Substitutions in a minibinder against major sperm protein

The target was major sperm protein from Strongyloidea, a protein that drives the crawling of nematode sperm. Its binding site spanned several strands, neighboring loops and a helix, mixing nonpolar side chains with many lysines and arginines. All structures here were computed rather than measured, so every effect on binding should be read as a prediction.

Target sequence, possibly a single domain: MKIIKTGVDPHLFIRRRPIRDVNGETWESALTLQNTCQCGVLFKVKCTSNARIEIDDCADILLPGNEVQVPFRKKSAANGQDQLMVLYCLVGKQWMSEGSSAFRCWERAKKQDVITRRKIINIIEK

Starting binder, 86 residues: VFVDADKTDNGNLLVSYFPPDGKEYKVNARLNEKDGSVTIEDVKKLYVYEIDGDVFRRDVPMSEEEKKEVVKEMKPDIEEYLKKFQ

The predicted pose of the binder on its target:
């Protein structure tokens, strides 16, 4: 089952690329995140197991109208029912233009109690 | 269970804790880097719901007993998460 843009999410559209097997025991995939609103989207991607799942470039600010690929892979044959979670918040012009790293922006967002949204994606391996 | 932890300038941790039941907690914590233990200093329970793609959050009261139970459950999950990144 995919977690796909409902018809009602005005901010972020999420797609998952089909899984590509690598060497029979591991696989690769990616999320495509598309900012469909007029604000910046500060996001980060989490998983249920860092031992099984590796996520590349897991945090960034996504400008209005842009999209980004977030690659992830299974790095272990160990069994598990894993999920990804996209955490995001909406940010304004100052945050988009100031050049701070996404990690610094997340520290600031949490200190300022900015509303954080979440989307959960189940990983189905066959 | 998801754990999301960010360090602050003063060395404390701001943690978002997402147990499997769909609840969300906002946690102020401190890491003892010598032994990896976590001290939970404050917990706020959040009720989060979504209508037509809009997200709403409200603080939800916790009794002292509920707070003690939640802290007991989250402490080892947060400690486990931090071991893998420290």
């Amino acid at each position: 089952m995919k977690i796909i843009k409902t018809g009602v999410d005005p901010h972020l559209f999420i797609r998952r690329r089909p899984i590509r097997d690598v060497n029979g025991e591991t696989w690769e995939s990616a999320l495509t995140l598309q900012n469909t609103c007029q604000c910046g989207v500060l996001f980060k991607v989490k998983c249920t197991s860092n031992a099984r799942i590796e996520i590349d470039d897991c945090a960034d600010i996504l400008l209005p109208g842009n999209e980004v690929q977030v690659p992830f892979r299974k790095k272990s044959a160990a069994n598990g029912q894993d999920q990804l979670m996209v955490l995001y918040c909406l940010v304004g012009k100052q945050w988009m233009s100031e050049g701070s790293s996404a990690f610094r922006c997340w520290e600031r967002a949490k200190k300022q109690d900015v509303i954080t949204r979440r989307k959960i994606i189940n990983i189905i391996e066959k | 269970v998801f754990v999301d932890a960010d360090k602050t300038d003063n060395g404390n941790l701001l943690v978002s804790y997402f147990p499997p039941d769909g609840k969300e907690y906002k946690v102020n914590a401190r890491l003892n880097e010598k032994d990896g233990s976590v001290t939970i200093e404050d917990v706020k329970k959040l009720y989060v719901y979504e209508i037509d793609g809009d997200v709403f959050r409200r603080d939800v009261p916790m009794s002292e007993e509920e707070k003690k139970e939640v802290v007991k459950e989250m402490k080892p999950d947060i400690e486990e998460y931090l071991k893998k990144f420290q």

In the starting model, the binder's first strand laid Phe2 against target Lys46, Cys47, Thr48, Gln83, Leu84 and Met85, while its Asp4 and Asp6 paired with target lysines. Each variant was compared with the parent, meaning the best design so far, and its substitutions were kept only if it improved on that parent.

The first variant changed phenylalanine 2 to asparagine, alanine 5 to arginine, phenylalanine 18 to threonine and aspartate 52 to leucine. It was disfavored by the calculation and could not be placed reliably. Both binder phenylalanines had rested on target Met85, so small polar replacements probably left that nonpolar surface poorly covered.

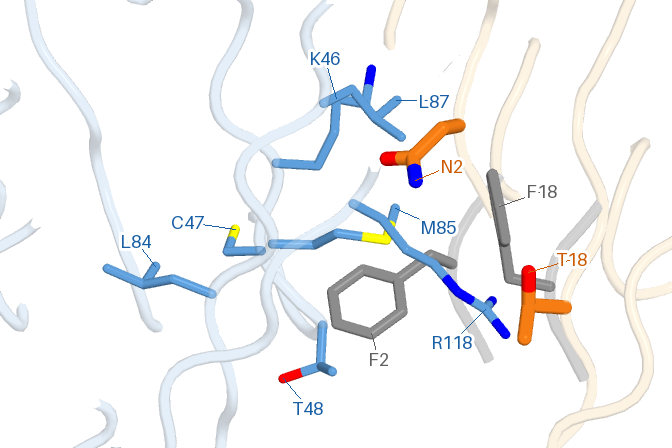
Phenylalanine 2 to asparagine and phenylalanine 18 to threonine are overlaid on the parent's pose, with old side chains gray, new ones orange and target residues, including Lys46, Met85 and Arg118, blue. Here and below, any dashes link polar atoms that lie close in one sampled model; the text follows the consensus of the predictions, so the two can differ.

Alanine 29 to glycine, arginine 57 to glutamine, lysine 84 to glutamate and phenylalanine 85 to leucine together came out ahead in the prediction, giving a new parent. On the binder's fifth strand, residue 57 exchanged a hydrogen bond to the target's Thr116 backbone for packing against target Ile115. In the binder's helix, Glu84 hydrogen-bonded to target Asn50, which lysine had only grazed. Shedding positive charge may also have suited this basic site.

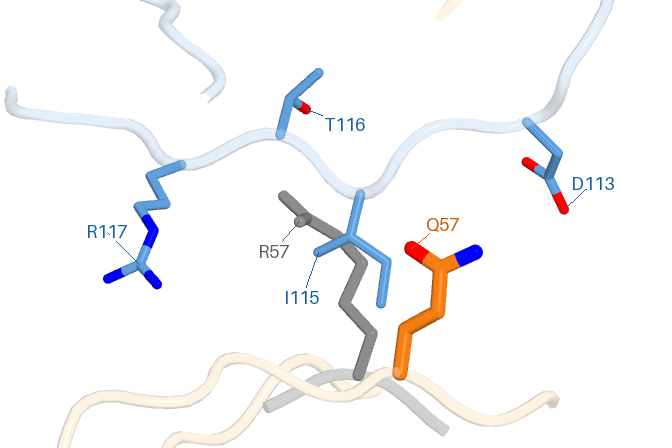
Arginine 57 to glutamine is shown beside target Ile115 and Thr116.

Changing aspartate 54 to asparagine and tyrosine 81 to leucine left the prediction about level, and the parent stayed. The binder's helix lost the hydrogen bond from Tyr81 to target Lys46, and its Leu14 lost a backbone bond to target Lys110, suggesting that neither was essential. Binder position 54 made no lasting contact either way.

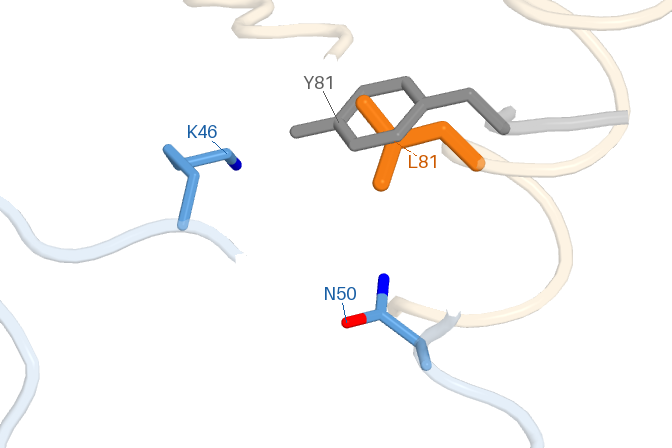
Tyrosine 81 to leucine is shown near target Lys46 and Asn50.

The variant with valine 1 to arginine and aspartate 4 to threonine came out far behind, with no dependable pose. Binder Val1 had scarcely reached the target, but Asp4 had formed salt bridges with target Lys44, Lys46 and Lys110. Removing a carboxylate from this cluster while adding a positive charge nearby plausibly spoiled the charge match.

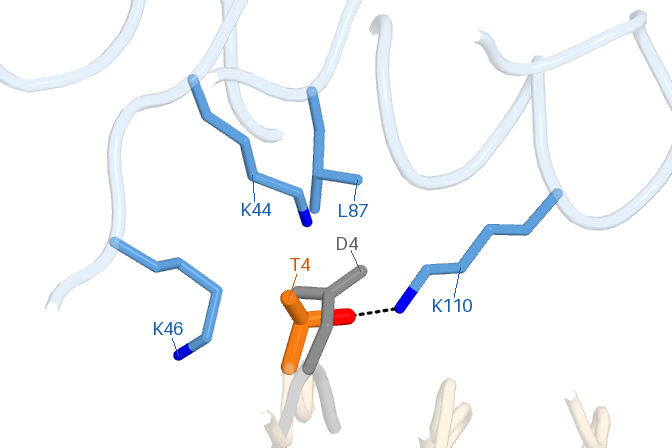
Aspartate 4 to threonine appears among target Lys44, Lys46 and Lys110.

Phenylalanine 2 to methionine with aspartate 6 to serine was disfavored. Methionine kept most of the ring's neighbors but no longer reached target Lys46, and serine gave up a salt bridge to target Lys110. That lysine gained a hydrogen bond with binder Ser16 but lost those with the backbone of binder Asp4 and Leu14. Either substitution could have been responsible.

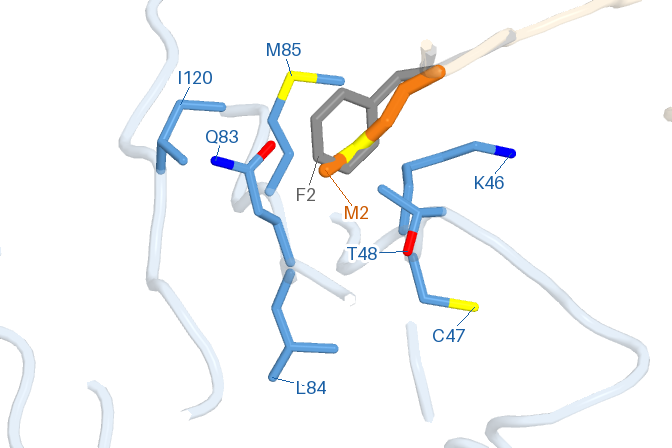
Phenylalanine 2 to methionine is drawn with target Lys46, Cys47 and Met85.

Phenylalanine 2 to arginine with aspartate 6 to glutamate came out behind, and its placement was uncertain. Glutamate preserved the charge that had paired with target Lys110. The likelier cause was therefore arginine, which replaced a well-packed ring with a positive group beside target Lys46.

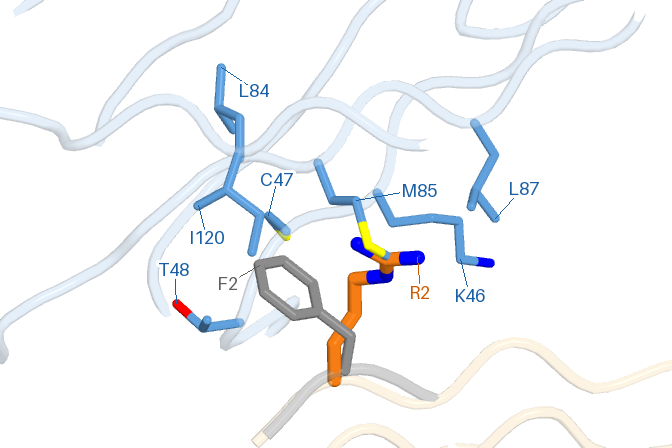
Phenylalanine 2 to arginine is overlaid on the parent's pose near target Lys46 and Met85.

The next variant combined phenylalanine 2 to methionine, lysine 26 to glutamate, glycine 53 to methionine and valine 55 to tyrosine. The calculation strongly disfavored it and found no convincing pose. Binder Lys26 had paired with target Asp113, which glutamate would be expected to repel. The larger loop residues may also have crowded target Ile115 and Arg117, where valine had fitted.

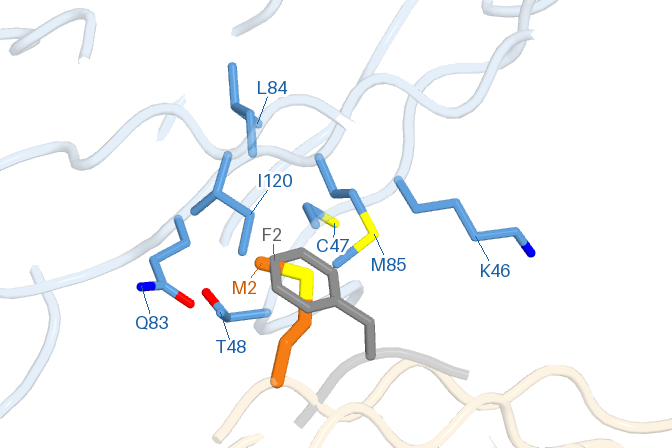
Phenylalanine 2 to methionine appears beside target Thr48, Gln83 and Met85.

Aspartate 6 to asparagine with lysine 44 to arginine was favored, and both were kept. Binder Asn6 still lay against target Lys110 without the salt bridge, while Arg44, on the binder's fourth strand, formed a new one with target Asp113. Hydrogen bonds around target Lys110 rearranged as they had with serine at position 6, so that rearrangement alone was unlikely to explain the earlier setback.

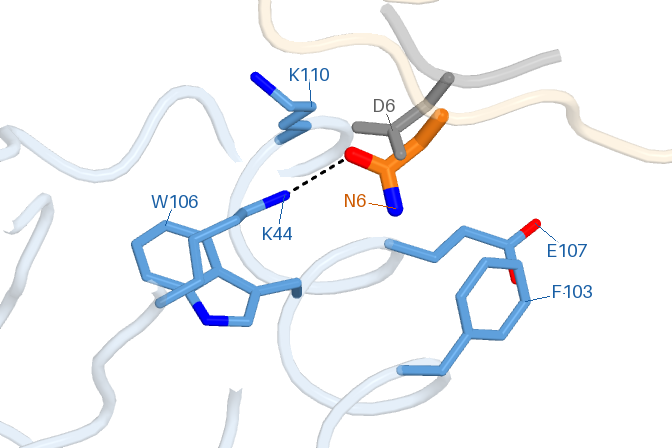
Aspartate 6 to asparagine is shown with target Phe103, Glu107 and Lys110.

Serine 16 to leucine with lysine 45 to glutamate came out ahead and became the parent. On the binder's second strand, Leu16 replaced a hydrogen bond to target Lys110 with packing, which a lysine's long hydrocarbon stem allows. Binder Asn6 now hydrogen-bonded to that lysine and the target's Phe103 backbone, and binder Glu24 to target Thr116. These gains may have outweighed a lost bond between the binder's Gly53 backbone and target Arg117. Binder Glu45 made no stable contact.

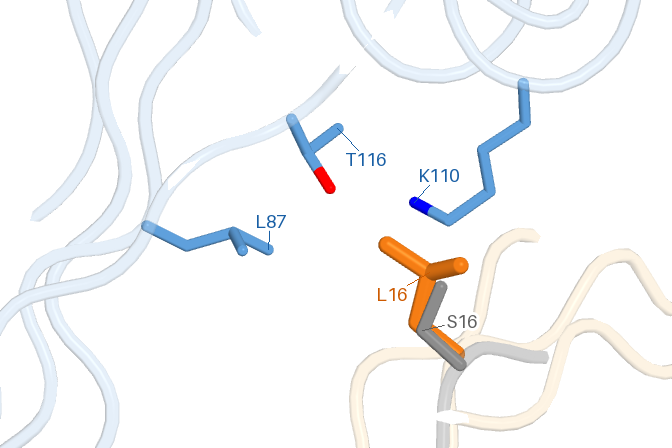
Serine 16 to leucine is drawn among target Leu87, Lys110 and Thr116.

Phenylalanine 2 to aspartate, valine 3 to aspartate, aspartate 9 to glutamate and phenylalanine 18 to tyrosine together fell far behind in the prediction, yielding no reliable complex. Although the site was basic, binder Phe2 had covered a largely nonpolar patch, where burying a carboxylate would probably be costly. The backbone hydrogen bond from binder Val3 to target Lys46 may also have suffered.

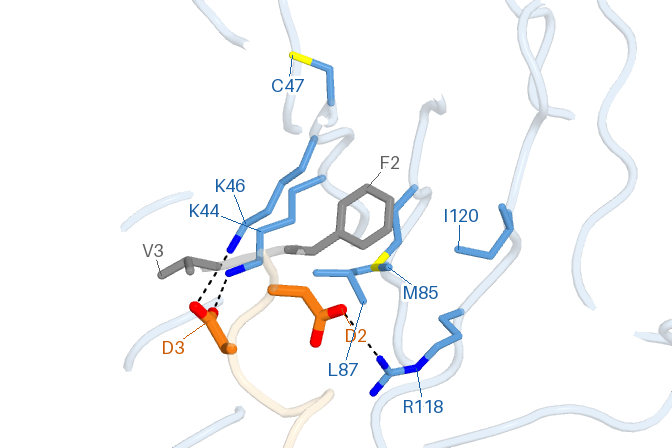
Phenylalanine 2 to aspartate and valine 3 to aspartate appear near target Lys46, Met85 and Ile120.

Valine 3 to isoleucine with lysine 26 to arginine was favored and carried forward. Binder Ile3 preserved the backbone bond to target Lys46. On the binder's third strand, Arg26 kept the salt bridge to target Asp113 and bonded to the target backbone at Asp113 and Val114 instead of Lys110. Binder Gln57 also gained a bond to the Asp113 backbone. Arginine's broad array of hydrogen-bond donors seemed well suited to this target loop.

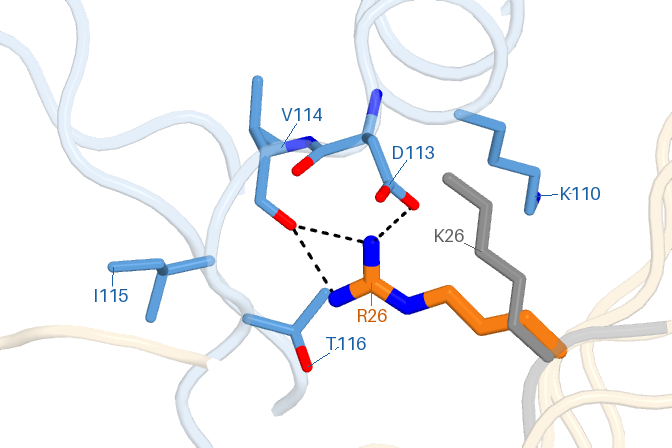
Lysine 26 to arginine is shown beside target Lys110, Asp113 and Val114.

Phenylalanine 2 to leucine with leucine 14 to serine was strongly disfavored. Binder Leu2 reached only target Cys47, Thr48 and Met85. Binder Ser14 made a backbone bond to target Lys110 but lost leucine's packing against it and Lys111. Hydrogen bonds from binder Ile3 to target Lys46 and from binder Asn6 to target Phe103 also disappeared, suggesting that the first strand had loosened.

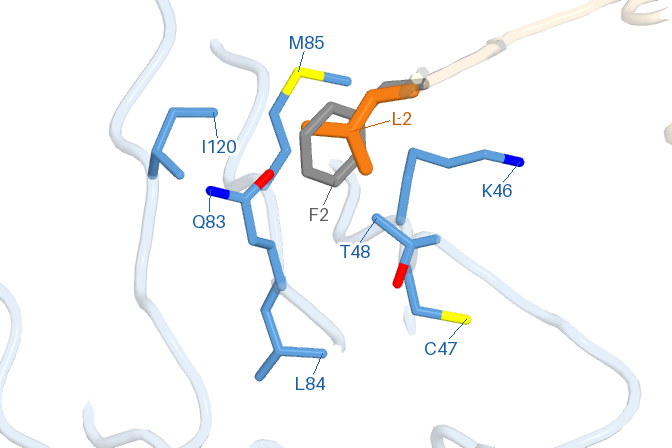
Phenylalanine 2 to leucine is drawn with target Cys47, Thr48 and Met85.

Lysine 7 to isoleucine, leucine 46 to isoleucine, aspartate 54 to glutamate and phenylalanine 56 to tyrosine came out ahead, and all passed into the parent. None of these binder positions did more than brush the target, and binder Leu16 lost its contact with target Leu87. The contacts did not explain the gain.

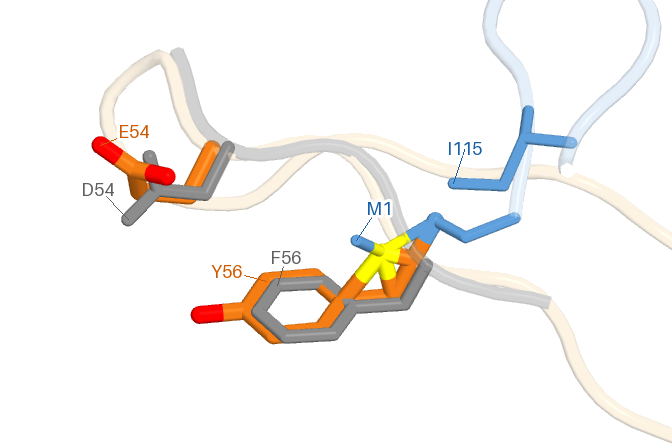
Phenylalanine 56 to tyrosine and aspartate 54 to glutamate appear with target Met1 and Ile115.

Aspartate 4 to asparagine with glutamate 50 to phenylalanine came out far behind and lacked a trustworthy pose. Asparagine has nearly aspartate's shape but cannot form its salt bridges with the target lysines. This again pointed to a need for charge at binder position 4, although an indirect effect from loop position 50, outside the interface, remained possible.

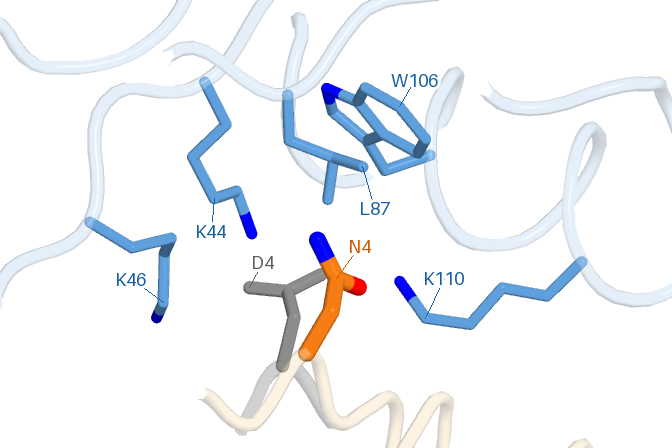
Aspartate 4 to asparagine is overlaid on the parent's pose among target Lys44, Lys46 and Lys110.

The variant carrying phenylalanine 2 to histidine and leucine 14 to isoleucine was heavily disfavored. The binder adopted a different pose, with its His2 against target Gly7 and Asp9, and its Ile14 away from the target helix. A smaller, more polar ring may have failed to hold the original patch, though isoleucine's branching could have contributed.

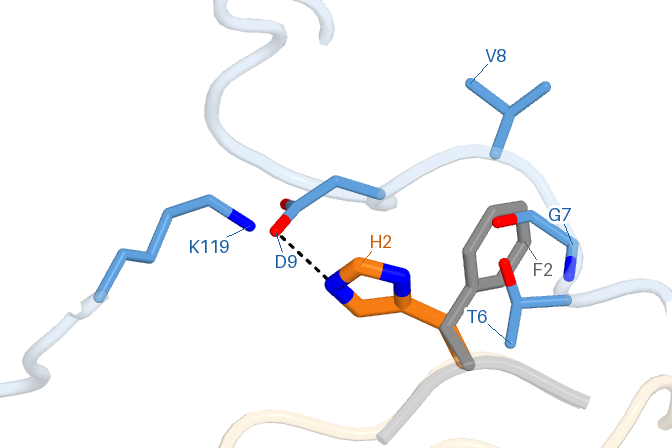
Phenylalanine 2 to histidine is shown near target Gly7, Asp9 and Lys119, with the parent laid onto the new pose.

Phenylalanine 2 to leucine, isoleucine 7 to lysine, glutamate 24 to alanine and valine 48 to leucine came out far behind. The pose shifted, leaving binder Leu2 on target Met85 alone, and alanine removed the hydrogen bond to target Thr116. Binder Leu48 added contact with target Arg117, apparently too little to offset these losses and the broken hydrogen bonds along the first strand.

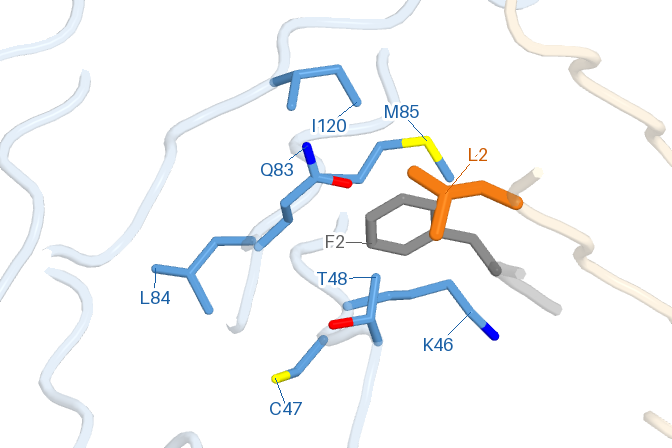
Phenylalanine 2 to leucine appears with target Lys46, Met85 and Ile120.

Aspartate 9 to glutamate with valine 55 to isoleucine made little difference to the prediction and was not kept. Binder loop residue 9 lost its salt bridge to target Arg104, while binder Ile55 lay against target Ile115 and Arg117 as valine had. The bridge was perhaps dispensable, or balanced by renewed contact between binder Leu16 and target Leu87.

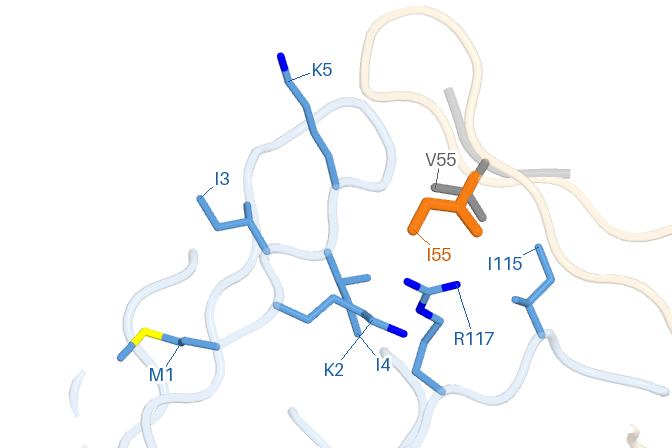
Valine 55 to isoleucine is drawn beside target Ile115 and Arg117.

Phenylalanine 2 to tryptophan, arginine 44 to leucine, glutamate 54 to tyrosine and glutamine 57 to leucine were together strongly disfavored, with no credible placement. Tryptophan may have been too bulky for phenylalanine's patch, but the leucines also removed polar links to target Asp113, so ring size could not be singled out.

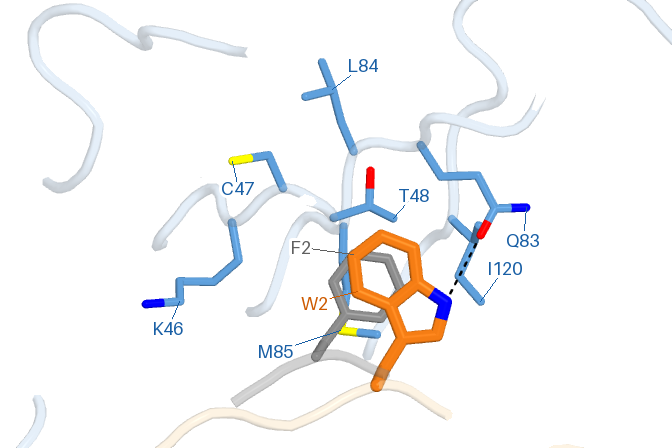
Phenylalanine 2 to tryptophan is shown with target Lys46, Met85 and Ile120.

The best design overall was the parent that arose when Ile7, Ile46, Glu54 and Tyr56 joined the binder's earlier retained substitutions. It came out far ahead of the start in the prediction, and its interface was modeled with confidence.

Final binder: VFIDANITDNGNLLVLYFPPDGKEYRVNGRLNEKDGSVTIEDVREIYVYEIDGEVYQRDVPMSEEEKKEVVKEMKPDIEEYLKELQ

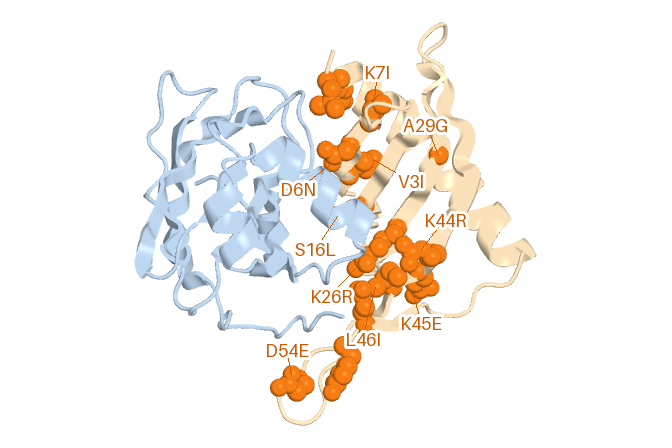
The whole final complex is shown with the target pale blue, the binder pale orange and side chains that differ from the start as orange spheres.

The predictions favored a binder anchored by its first strand, with phenylalanine at position 2 on the patch around target Met85 and negatively charged aspartate at position 4 among the target lysines. Against the target helix they favored hydrogen-bonding asparagine at binder position 6 and leucines at 14 and 16, with Phe18 covering the neighboring target strands. At the target loop around Asp113 they favored arginines at binder positions 26 and 44, polar Glu24 and Gln57, and aliphatic residues at 48 and 55. Binder Glu84 added a hydrogen bond to target Asn50.

Because substitutions always came in groups, these individual roles remained inferences. The clearest things to avoid were replacing binder Phe2, even with another nonpolar or aromatic residue, and neutralizing binder Asp4, since every variant that did either was disfavored by the calculation.